The target was an NYN domain-containing protein from Actinomadura.

Target sequence: MLIDLENMLYERSRRVDDARAAKRIEAILDTAGPVQHTFVVGGQWAFIPHVALLAARSLPPFELVRPAPDSADRVLLDRGEFLASTGYTDFFIASRDRIFAPFASSYRTTVITPSRRGLSRALEDAAAEVIVLTCG

Starting minibinder sequence: SVDRGLRFFDSAERKIKKKKDEVEEKGEDNEDTSEFFNSALKLVRVYRKKFKKKEGSSPEALRKVLRSFLRYLFILIRLYFDAQ

Here is the predicted structure of the unmutated complex.
């Protein structure tokens, strides 16, 4: 599973409050269920409030990237291609960003999103399935 | 051994609270430092609960919980320093 943490936790360049953010993180993990690998990528200030939640869920160490428009996306895509090269065929992606659309066209991908607002049409069209979280 | 581990987590919580209060008293706190201290306190509380749930488990199981705590604590500290 590939989680674009900042994309999931920000609305119109504002971070949602920590309680709402924690509910979204839990809902993403619950929706995907047990998966073999989880990569969570984002900037420091997306992670700092939620380290204890991630630790409670026993996730592997998350990957920190510098805040830049496409830094997290490149890392997540690189991790996804690596996993595909080892034989994985089915993926979860928690992001709304169109940059994931080519990956979702190449590999069977379920997209997880808080709402259809902000979901790229290219990504929606490429995904095998889109799951909209009920927690908002 | 379990009691010693629980006292370790209680001590860690007290030290973090004391440092948070010192920063606030000096007027040196900001949104970033508050998030760091609050996340550190949550992490201690999560792992104190995990450690207590392992009461009666092997010493290896208890050490695994402690190592996991230290790993995540160092990750949190590194995140904070990298954000400065």
């Amino acid at each position: 599973m590939l989680i674009d943490l900042e994309n999931m936790l920000y609305e119109r360049s504002r971070r949602v409050d920590d309680a709402r953010a924690a509910k979204r993180i839990e809902a993403i993990l619950d929706t995907a269920g047990p998966v073999q690998h989880t990569f969570v990528v984002g900037g420091q200030w997306a992670f700092i409030p939620h380290v204890a939640l991630l630790a409670a869920r026993s996730l592997p160490p998350f990957e920190l990237v510098r805040p830049a428009p496409d830094s997290a996306d490149r890392v997540l895509l690189d991790r996804g291609e690596f996993l595909a090269s080892t034989g994985y065929t089915d993926f979860f992606i928690a992001s709304r960003d169109r940059i994931f659309a080519p990956f979702a066209s190449s590999y069977r991908t379920t997209v997880i999103t808080p709402s259809r607002r902000g979901l790229s049409r290219a990504l929606e069209d490429a995904a095998a399935e889109v799951i909209v979280l009920t927690c908002g | 051994s379990v009691d010693r581990g629980l006292r370790f987590f209680d001590s860690a919580e007290r030290k973090i609270k004391k440092k948070k209060d010192e920063v606030e008293e000096k007027g040196e706190d900001n949104e970033d430092t508050s998030e760091f201290f609050n996340s550190a306190l949550k992490l201690v509380r999560v792992y104190r609960k995990k450690f207590k749930k392992k009461e009666g488990s092997s010493p290896e199981a208890l050490r695994k919980v402690l190592r996991s705590f230290l790993r995540y604590l160092f990750i949190l500290i590194r995140l904070y320093f990298d954000a400065q």

All structures and effects on binding described here came from computational prediction rather than laboratory measurement.

## Mutant 1

The starting design, serving as the template, received Y47F, Y72L and L79N. Tyr47 (binder helix 2) and Tyr72 (helix 3) lay against target Ala55, with Tyr72 also hydrogen-bonding to the target's Leu59 backbone. Leu79 (helix 3) contacted target Gln44, Ile48, Phe62 and Leu64. Modelling suggested much poorer binding. No reliable pose emerged, perhaps because a hydrogen bond was removed and a polar amide entered a largely nonpolar patch.

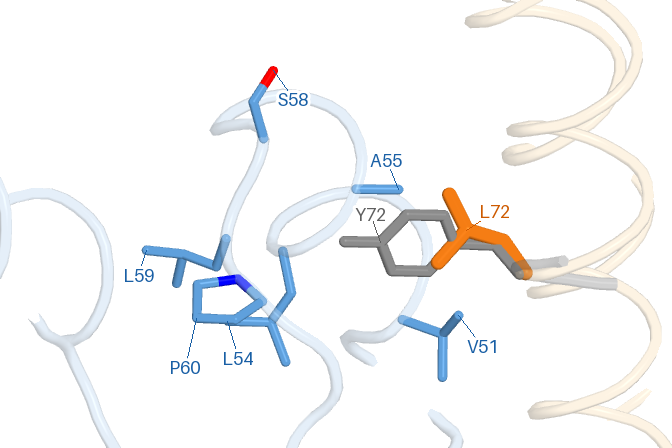
Y72L overlaid on the template pose near target Ala55 and Leu59, with the old side chain gray, the new one orange and target residues blue. Throughout, dashed lines are the polar contacts of just the one model drawn; the text goes by what most predictions agree on, which may be fewer bonds.

## Mutant 2

D32A and Y80T changed two residues flanking target Trp45, while L43K replaced a helix 2 leucine resting on target Ala52. Predicted binding after these mutations was far weaker, and the complex was unresolved. Shorter side chains may have uncovered the tryptophan, and burying lysine's charge would be costly.

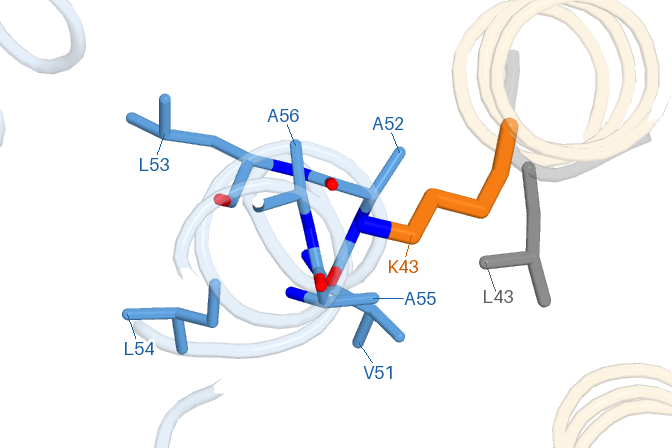
L43K overlaid on the template pose near target Val51 and Ala52.

## Mutant 3

K42L, L43A and L76W altered Lys42, which grazed target Pro49 and Ala52, its neighbour Leu43, and Leu76, which contacted target Ile48 and Val51 from helix 3. The computed result was much poorer binding, with no dependable pose. Alanine may have left a gap, or tryptophan crowded the target helix.

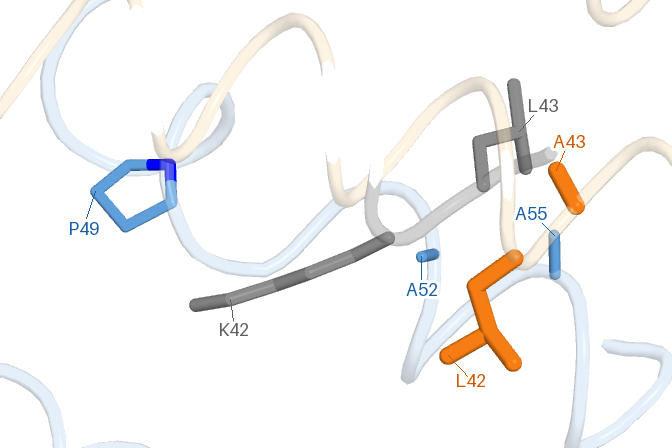
L43A and K42L beside target Pro49, Ala52 and Ala55.

## Mutant 4

E31W and E35D changed two helix 2 glutamates, the first brushing target Arg15 and the second forming a salt bridge with it. Y72I replaced the tyrosine on target Ala55. Together they made predicted binding far weaker and the pose uncertain. Isoleucine, branched near the backbone, probably covered less surface than an aromatic ring.

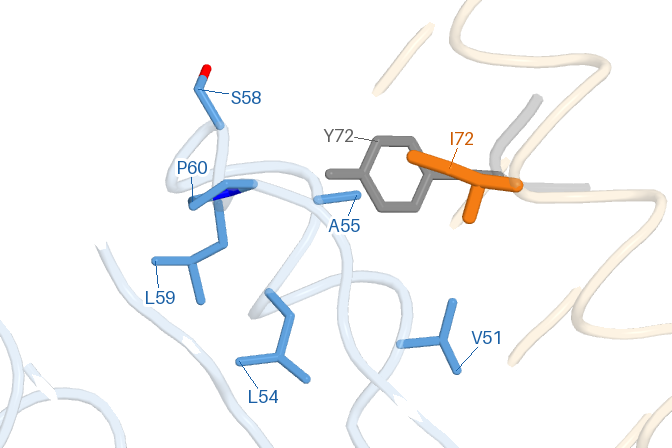
Y72I near target Val51, Ala55 and Leu59.

## Mutant 5

F36V, Y80D and A83L affected Phe36, marginally touching target Ile48, Tyr80 on target Trp45, and Ala83, against target Gln44 and Trp45 near the binder's C-terminus. Once they were made, the modelled interaction was undermined and could not be reliably placed. Aspartate was plausibly a poor substitute for a ring against tryptophan.

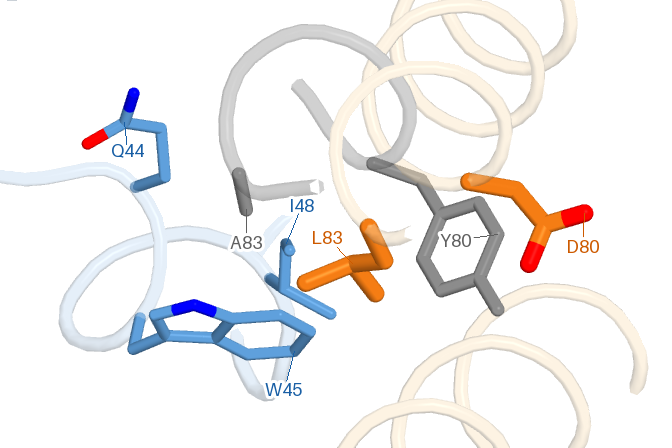
A83L and Y80D overlaid on the template pose near target Gln44, Trp45 and Ile48.

## Mutant 6

F36M and L79F changed two residues near target Ile48, and D82N replaced an aspartate whose backbone hydrogen-bonded to target Gln44. Predicted affinity declined from the template.

Met36 now rested on target Ile48, and Phe79 exchanged target Phe62 for Phe47, but Asn82 only skimmed Gln44. Elsewhere, binder Glu35, Val46 and Tyr72 gained contacts, while the Arg15 salt bridge disappeared and binder Leu43 and Leu76 lost target Ala52 and Ile48, respectively. The larger ring at 79 may have shifted the helices.

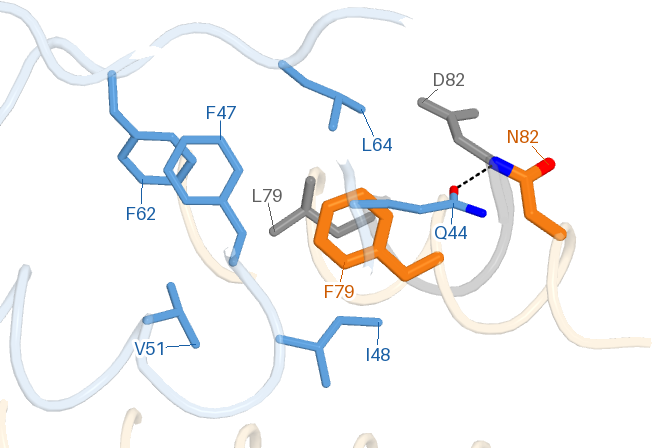
L79F and D82N among target Gln44, Phe47, Ile48 and Leu64.

## Mutant 7

F36E was combined with R71N and I75V, at helix 3 residues contacting the target loop at Pro61 and Phe62, respectively. Calculations suggested poorer binding but gave no trustworthy pose. The two shortened side chains may have fallen short of the loop, and glutamate put a charge near target Ile48.

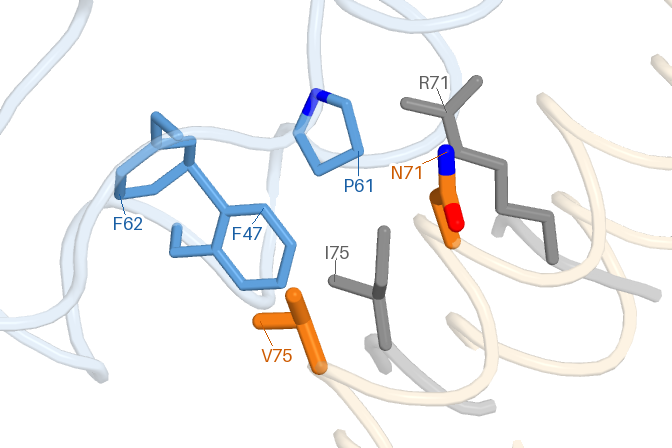
I75V and R71N near target Phe47, Pro61 and Phe62.

## Mutant 8

S39V, Y72M and D82M each changed a residue hydrogen-bonded to the target: Ser39 (helix 2) to the Ile48 backbone, Tyr72 to the Leu59 backbone and Asp82 to Gln44. Binding afterwards was predicted to be far weaker, with no clear pose. The two lost hydroxyls were likelier causes than D82M, since Asp82 bonded through its backbone.

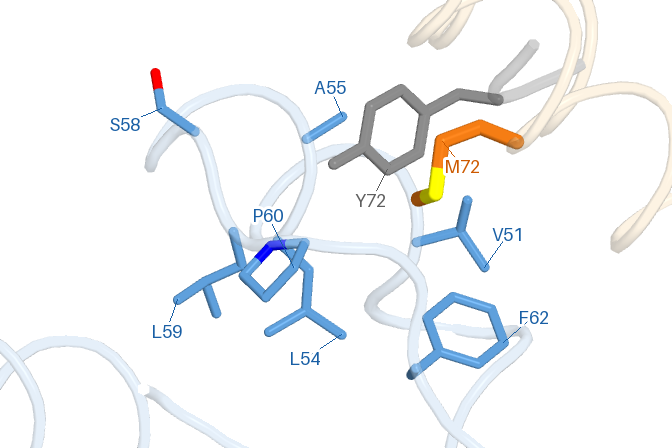
Y72M near target Ala55, Leu59 and Phe62.

## Mutant 9

E31Q and K42V altered peripheral residues near target Arg15 and Pro49, respectively, and Y80L replaced the ring on target Trp45. The net prediction was poorer binding, and the pose was undetermined. Because the first two positions contributed little contact, lost aromatic packing seemed a reasonable, though unisolated, cause.

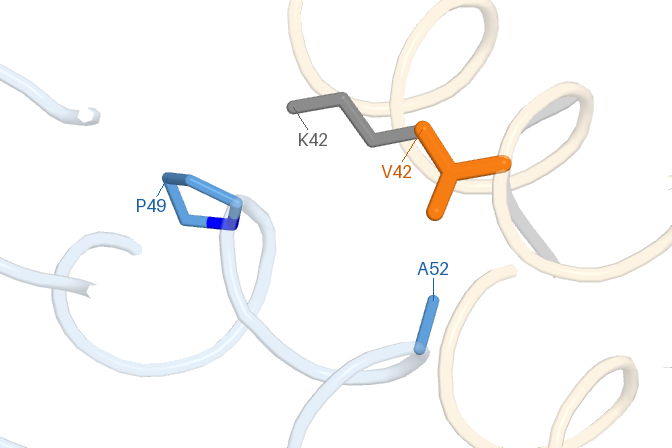
K42V overlaid on the template pose near target Pro49 and Ala52.

## Mutant 10

D32W, S39Y and Y72W enlarged the residues facing target Trp45, Ile48 and Ala55, respectively. They made computed binding far weaker and left no credible pose. Serine had sat close to the target backbone, where tyrosine might not fit, but the three effects could not be separated.

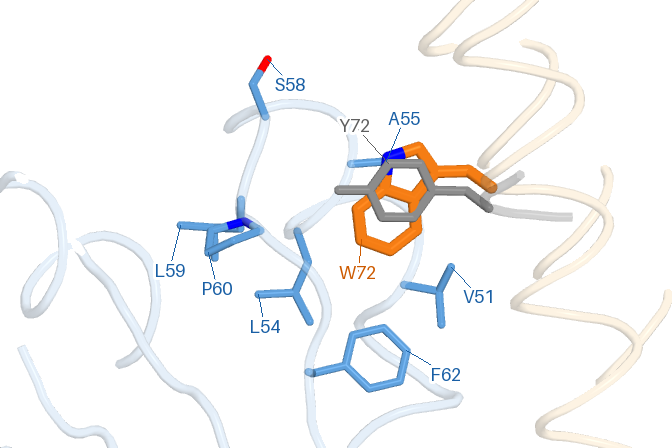
Y72W near target Val51, Leu54, Ala55 and Phe62.

## Mutant 11

S39T, L76I and L79M were conservative changes at three residues surrounding target Ile48. With these in place, the predicted interaction was severely weakened and its geometry uncertain. Threonine retained a hydroxyl, but both it and isoleucine branch at the β-carbon, which may have disturbed a close fit or the binder's helices.

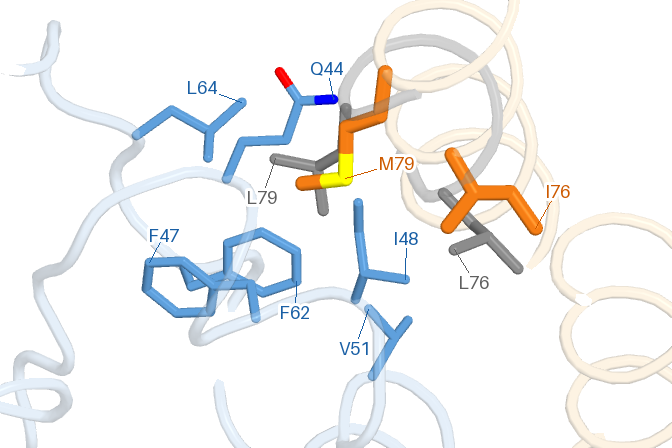
L79M and L76I near target Ile48, Val51 and Phe62.

## Mutant 12

L43R, Y47W and A83I enlarged residues lying against target Ala52, Ala55 and the Gln44–Trp45 pair, respectively. Expected affinity fell far below the template's, and no pose could be trusted. Like lysine, arginine brought charge to a nonpolar contact, while the other additions may have lacked room.

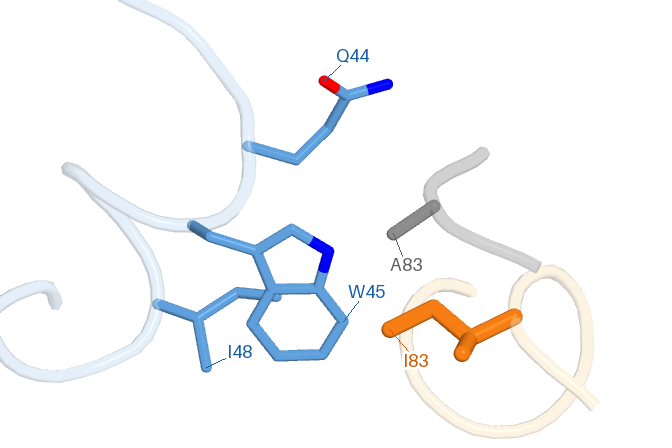
A83I overlaid on the template pose near target Gln44, Trp45 and Ile48.

## Mutant 13

E31L, R71Y and Y72E changed the residues near target Arg15, Pro61 and Ala55, respectively. Modelling pointed to much poorer binding without settling on a pose. A carboxylate at 72 probably suited neither the nonpolar surface nor the backbone carbonyls nearby.

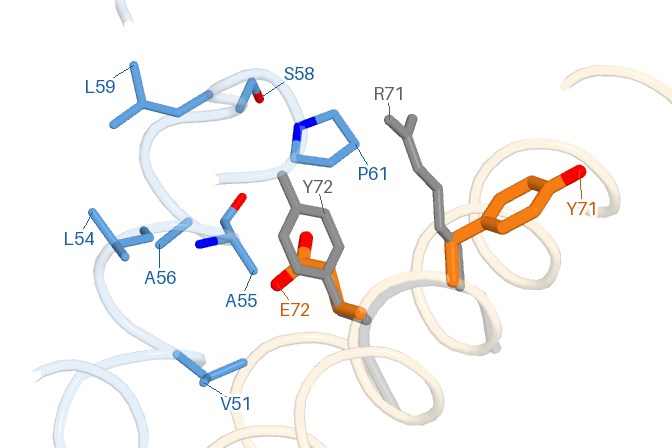
Y72E and R71Y overlaid on the template pose near target Ala55, Leu59 and Pro61.

## Mutant 14

E35Y, S39V and L43Y, on successive turns of helix 2, replaced the partners of target Arg15, Ile48 and Ala52. Predicted binding was far weaker after these changes, and the binder could not be placed reliably. Valine again removed the Ser39 hydrogen bond, and two added rings may have held the helices apart.

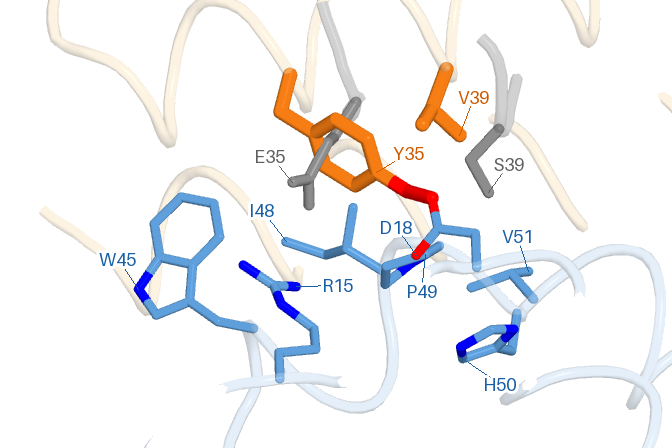
E35Y and S39V near target Arg15, Trp45, Ile48 and Pro49.

## Mutant 15

Y72W, I75Q and D82E altered the helix 3 residues contacting target Ala55 and Leu59, Phe62, and Gln44, respectively. The overall prediction was improved binding, and this mutant became the template.

Trp72 gave up the Leu59 hydrogen bond but spread across target Val51, Leu54, Ala55 and Phe62. Gln75 kept the Phe62 contact, Glu82 kept the backbone bond to Gln44, and binder Leu43 additionally reached target Val51. Broader nonpolar burial by the indole plausibly helped, suggesting that mutant 10 had suffered from its other mutations.

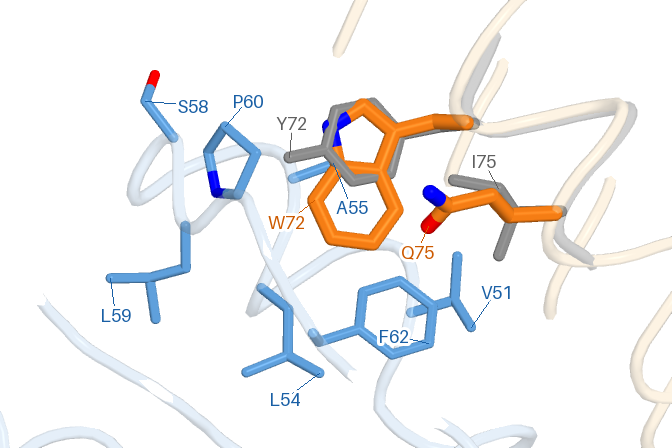
Y72W and I75Q near target Val51, Leu54, Ala55 and Phe62.

## Mutant 16

The new template received L43F, W72F and R78D. Leu43 lay on target Val51 and Ala52, Trp72 spanned the adjacent patch, and Arg78 brushed target Leu64. The mutations made modelled binding far weaker, with no reliable pose. Phenylalanine may have been too large at 43 and too small at 72.

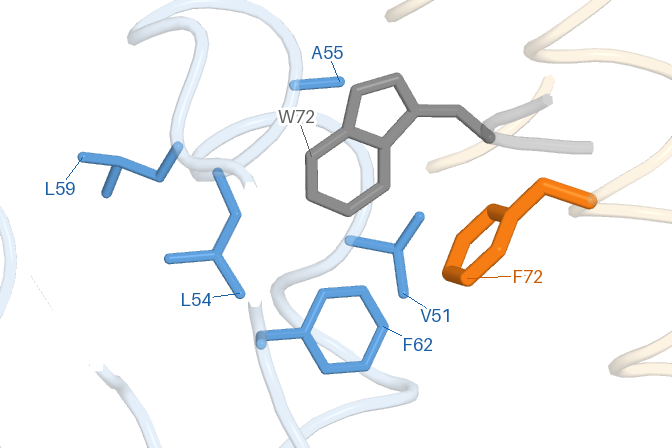
W72F overlaid on the template pose near target Val51, Leu54, Ala55 and Phe62.

## Mutant 17

Y47D, L76M and Y80F changed the residues on target Ala55, the Ile48–Val51 pair and Trp45, respectively. Once they were introduced, the computed interaction was greatly weakened and the pose indeterminate. Placing aspartate beside a nonpolar surface was the most drastic change, although the subtler two could also have contributed.

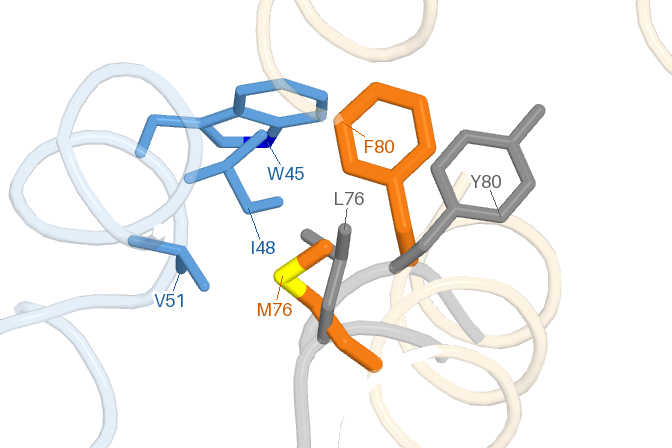
L76M and Y80F overlaid on the template pose near target Trp45, Ile48 and Val51.

## Mutant 18

E35T replaced a glutamate that paired with target Arg15 and touched Trp45, but also lay near the negatively charged target Asp18. L79A shortened the leucine among target Gln44, Ile48, Phe62 and Leu64, and F81R changed a residue without steady target contact. Predicted affinity improved over the template, and all three were carried forward.

Thr35 lay on target Trp45 and Pro49, Ala79 contacted target Gln44, Phe47, Ile48 and Leu64, and Arg81 remained unengaged. Binder Trp72 and Gln75 both reached target Phe47, and Gln75 hydrogen-bonded to the Phe62 backbone. Trp72 lost Phe62, however, and binder Leu43 lost Val51 and Ala52. Alanine may have let helix 3 settle closer, while removing repulsion from Asp18 perhaps offset the lost salt bridge.

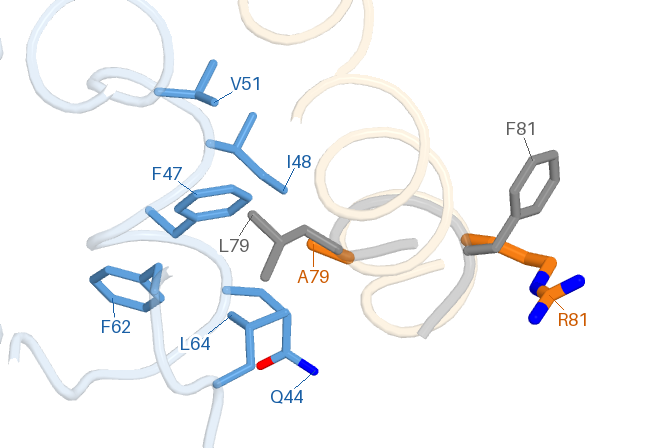
L79A and F81R, with target Gln44, Phe47, Ile48 and Leu64.

## Mutant 19

K50V replaced a helix 2 lysine hydrogen-bonded to target Ser58 and the Ala55 backbone. A79V enlarged the alanine beside target Phe47 and Ile48, and E82H changed a residue now barely reaching target Gln44. Calculations indicated poorer binding, so the template was retained.

Val79 kept the same partners, but Val50 and His82 had no steady ones. Losing the lysine's hydrogen bonds probably outweighed new contacts from binder Tyr47 to target Ala55 and from Trp72 to target Pro60.

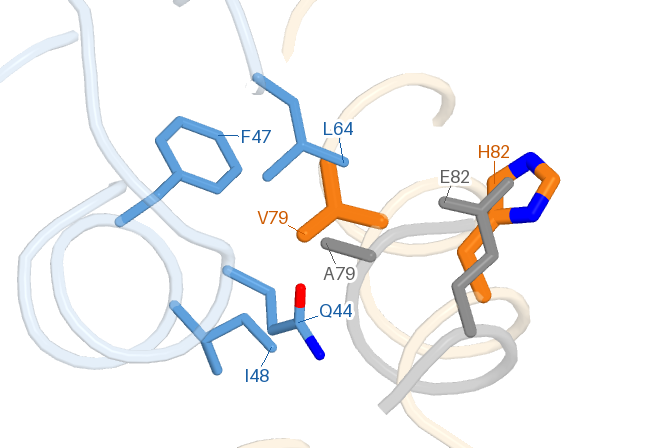
A79V and E82H near target Gln44, Phe47, Ile48 and Leu64.

## The final design

Mutant 18 was the best overall, carrying E35T, Y72W, I75Q, L79A, F81R and D82E. Its interface was modelled with confidence, and its predicted binding was far better than that of the starting design.

Final sequence: SVDRGLRFFDSAERKIKKKKDEVEEKGEDNEDTSTFFNSALKLVRVYRKKFKKKEGSSPEALRKVLRSFLRWLFQLIRAYREAQ

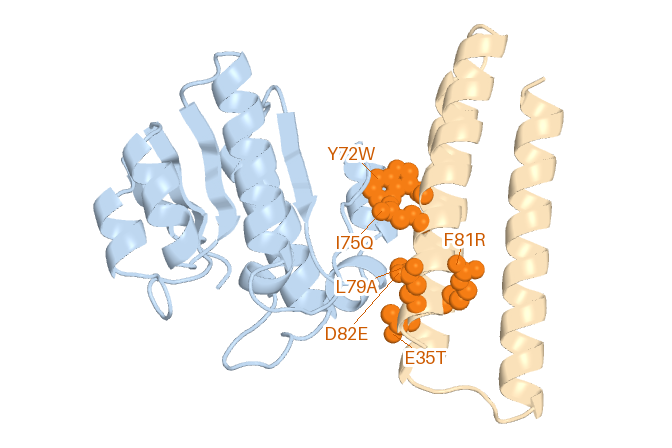
The final complex, with the target pale blue, the binder pale orange and the mutated side chains as orange spheres.

Because mutations always came in threes, preferences at single positions remained inferences. The predictions favored two binder helices covering the largely nonpolar target surface from Gln44 to Leu64. On helix 3, this meant a broad aromatic at 72 over target Phe47, Val51, Leu54 and Ala55, glutamine at 75 to bond with the Phe62 backbone, and leucine at 76 on Ile48 and Val51. Small residues suited 79 and 83, with Tyr80 between them against target Trp45 and Ile48.

On helix 2, the predictions favored Ser39 and Lys50 as hydrogen-bond donors to the target backbone, Val46 on target Ala56, and Asp32 and a small, neutral Thr35 beside target Trp45. The salt bridge to target Arg15 appeared dispensable. Every mutant replacing Ser39, Leu43, Tyr47, Leu76 or Tyr80 had weaker predicted binding, although the final contacts did not explain this for Leu43 or Tyr47. The changes to avoid, on these predictions, were new charges against the nonpolar surface, added bulk or branching at 39 and 83, and anything smaller than tyrosine at 72.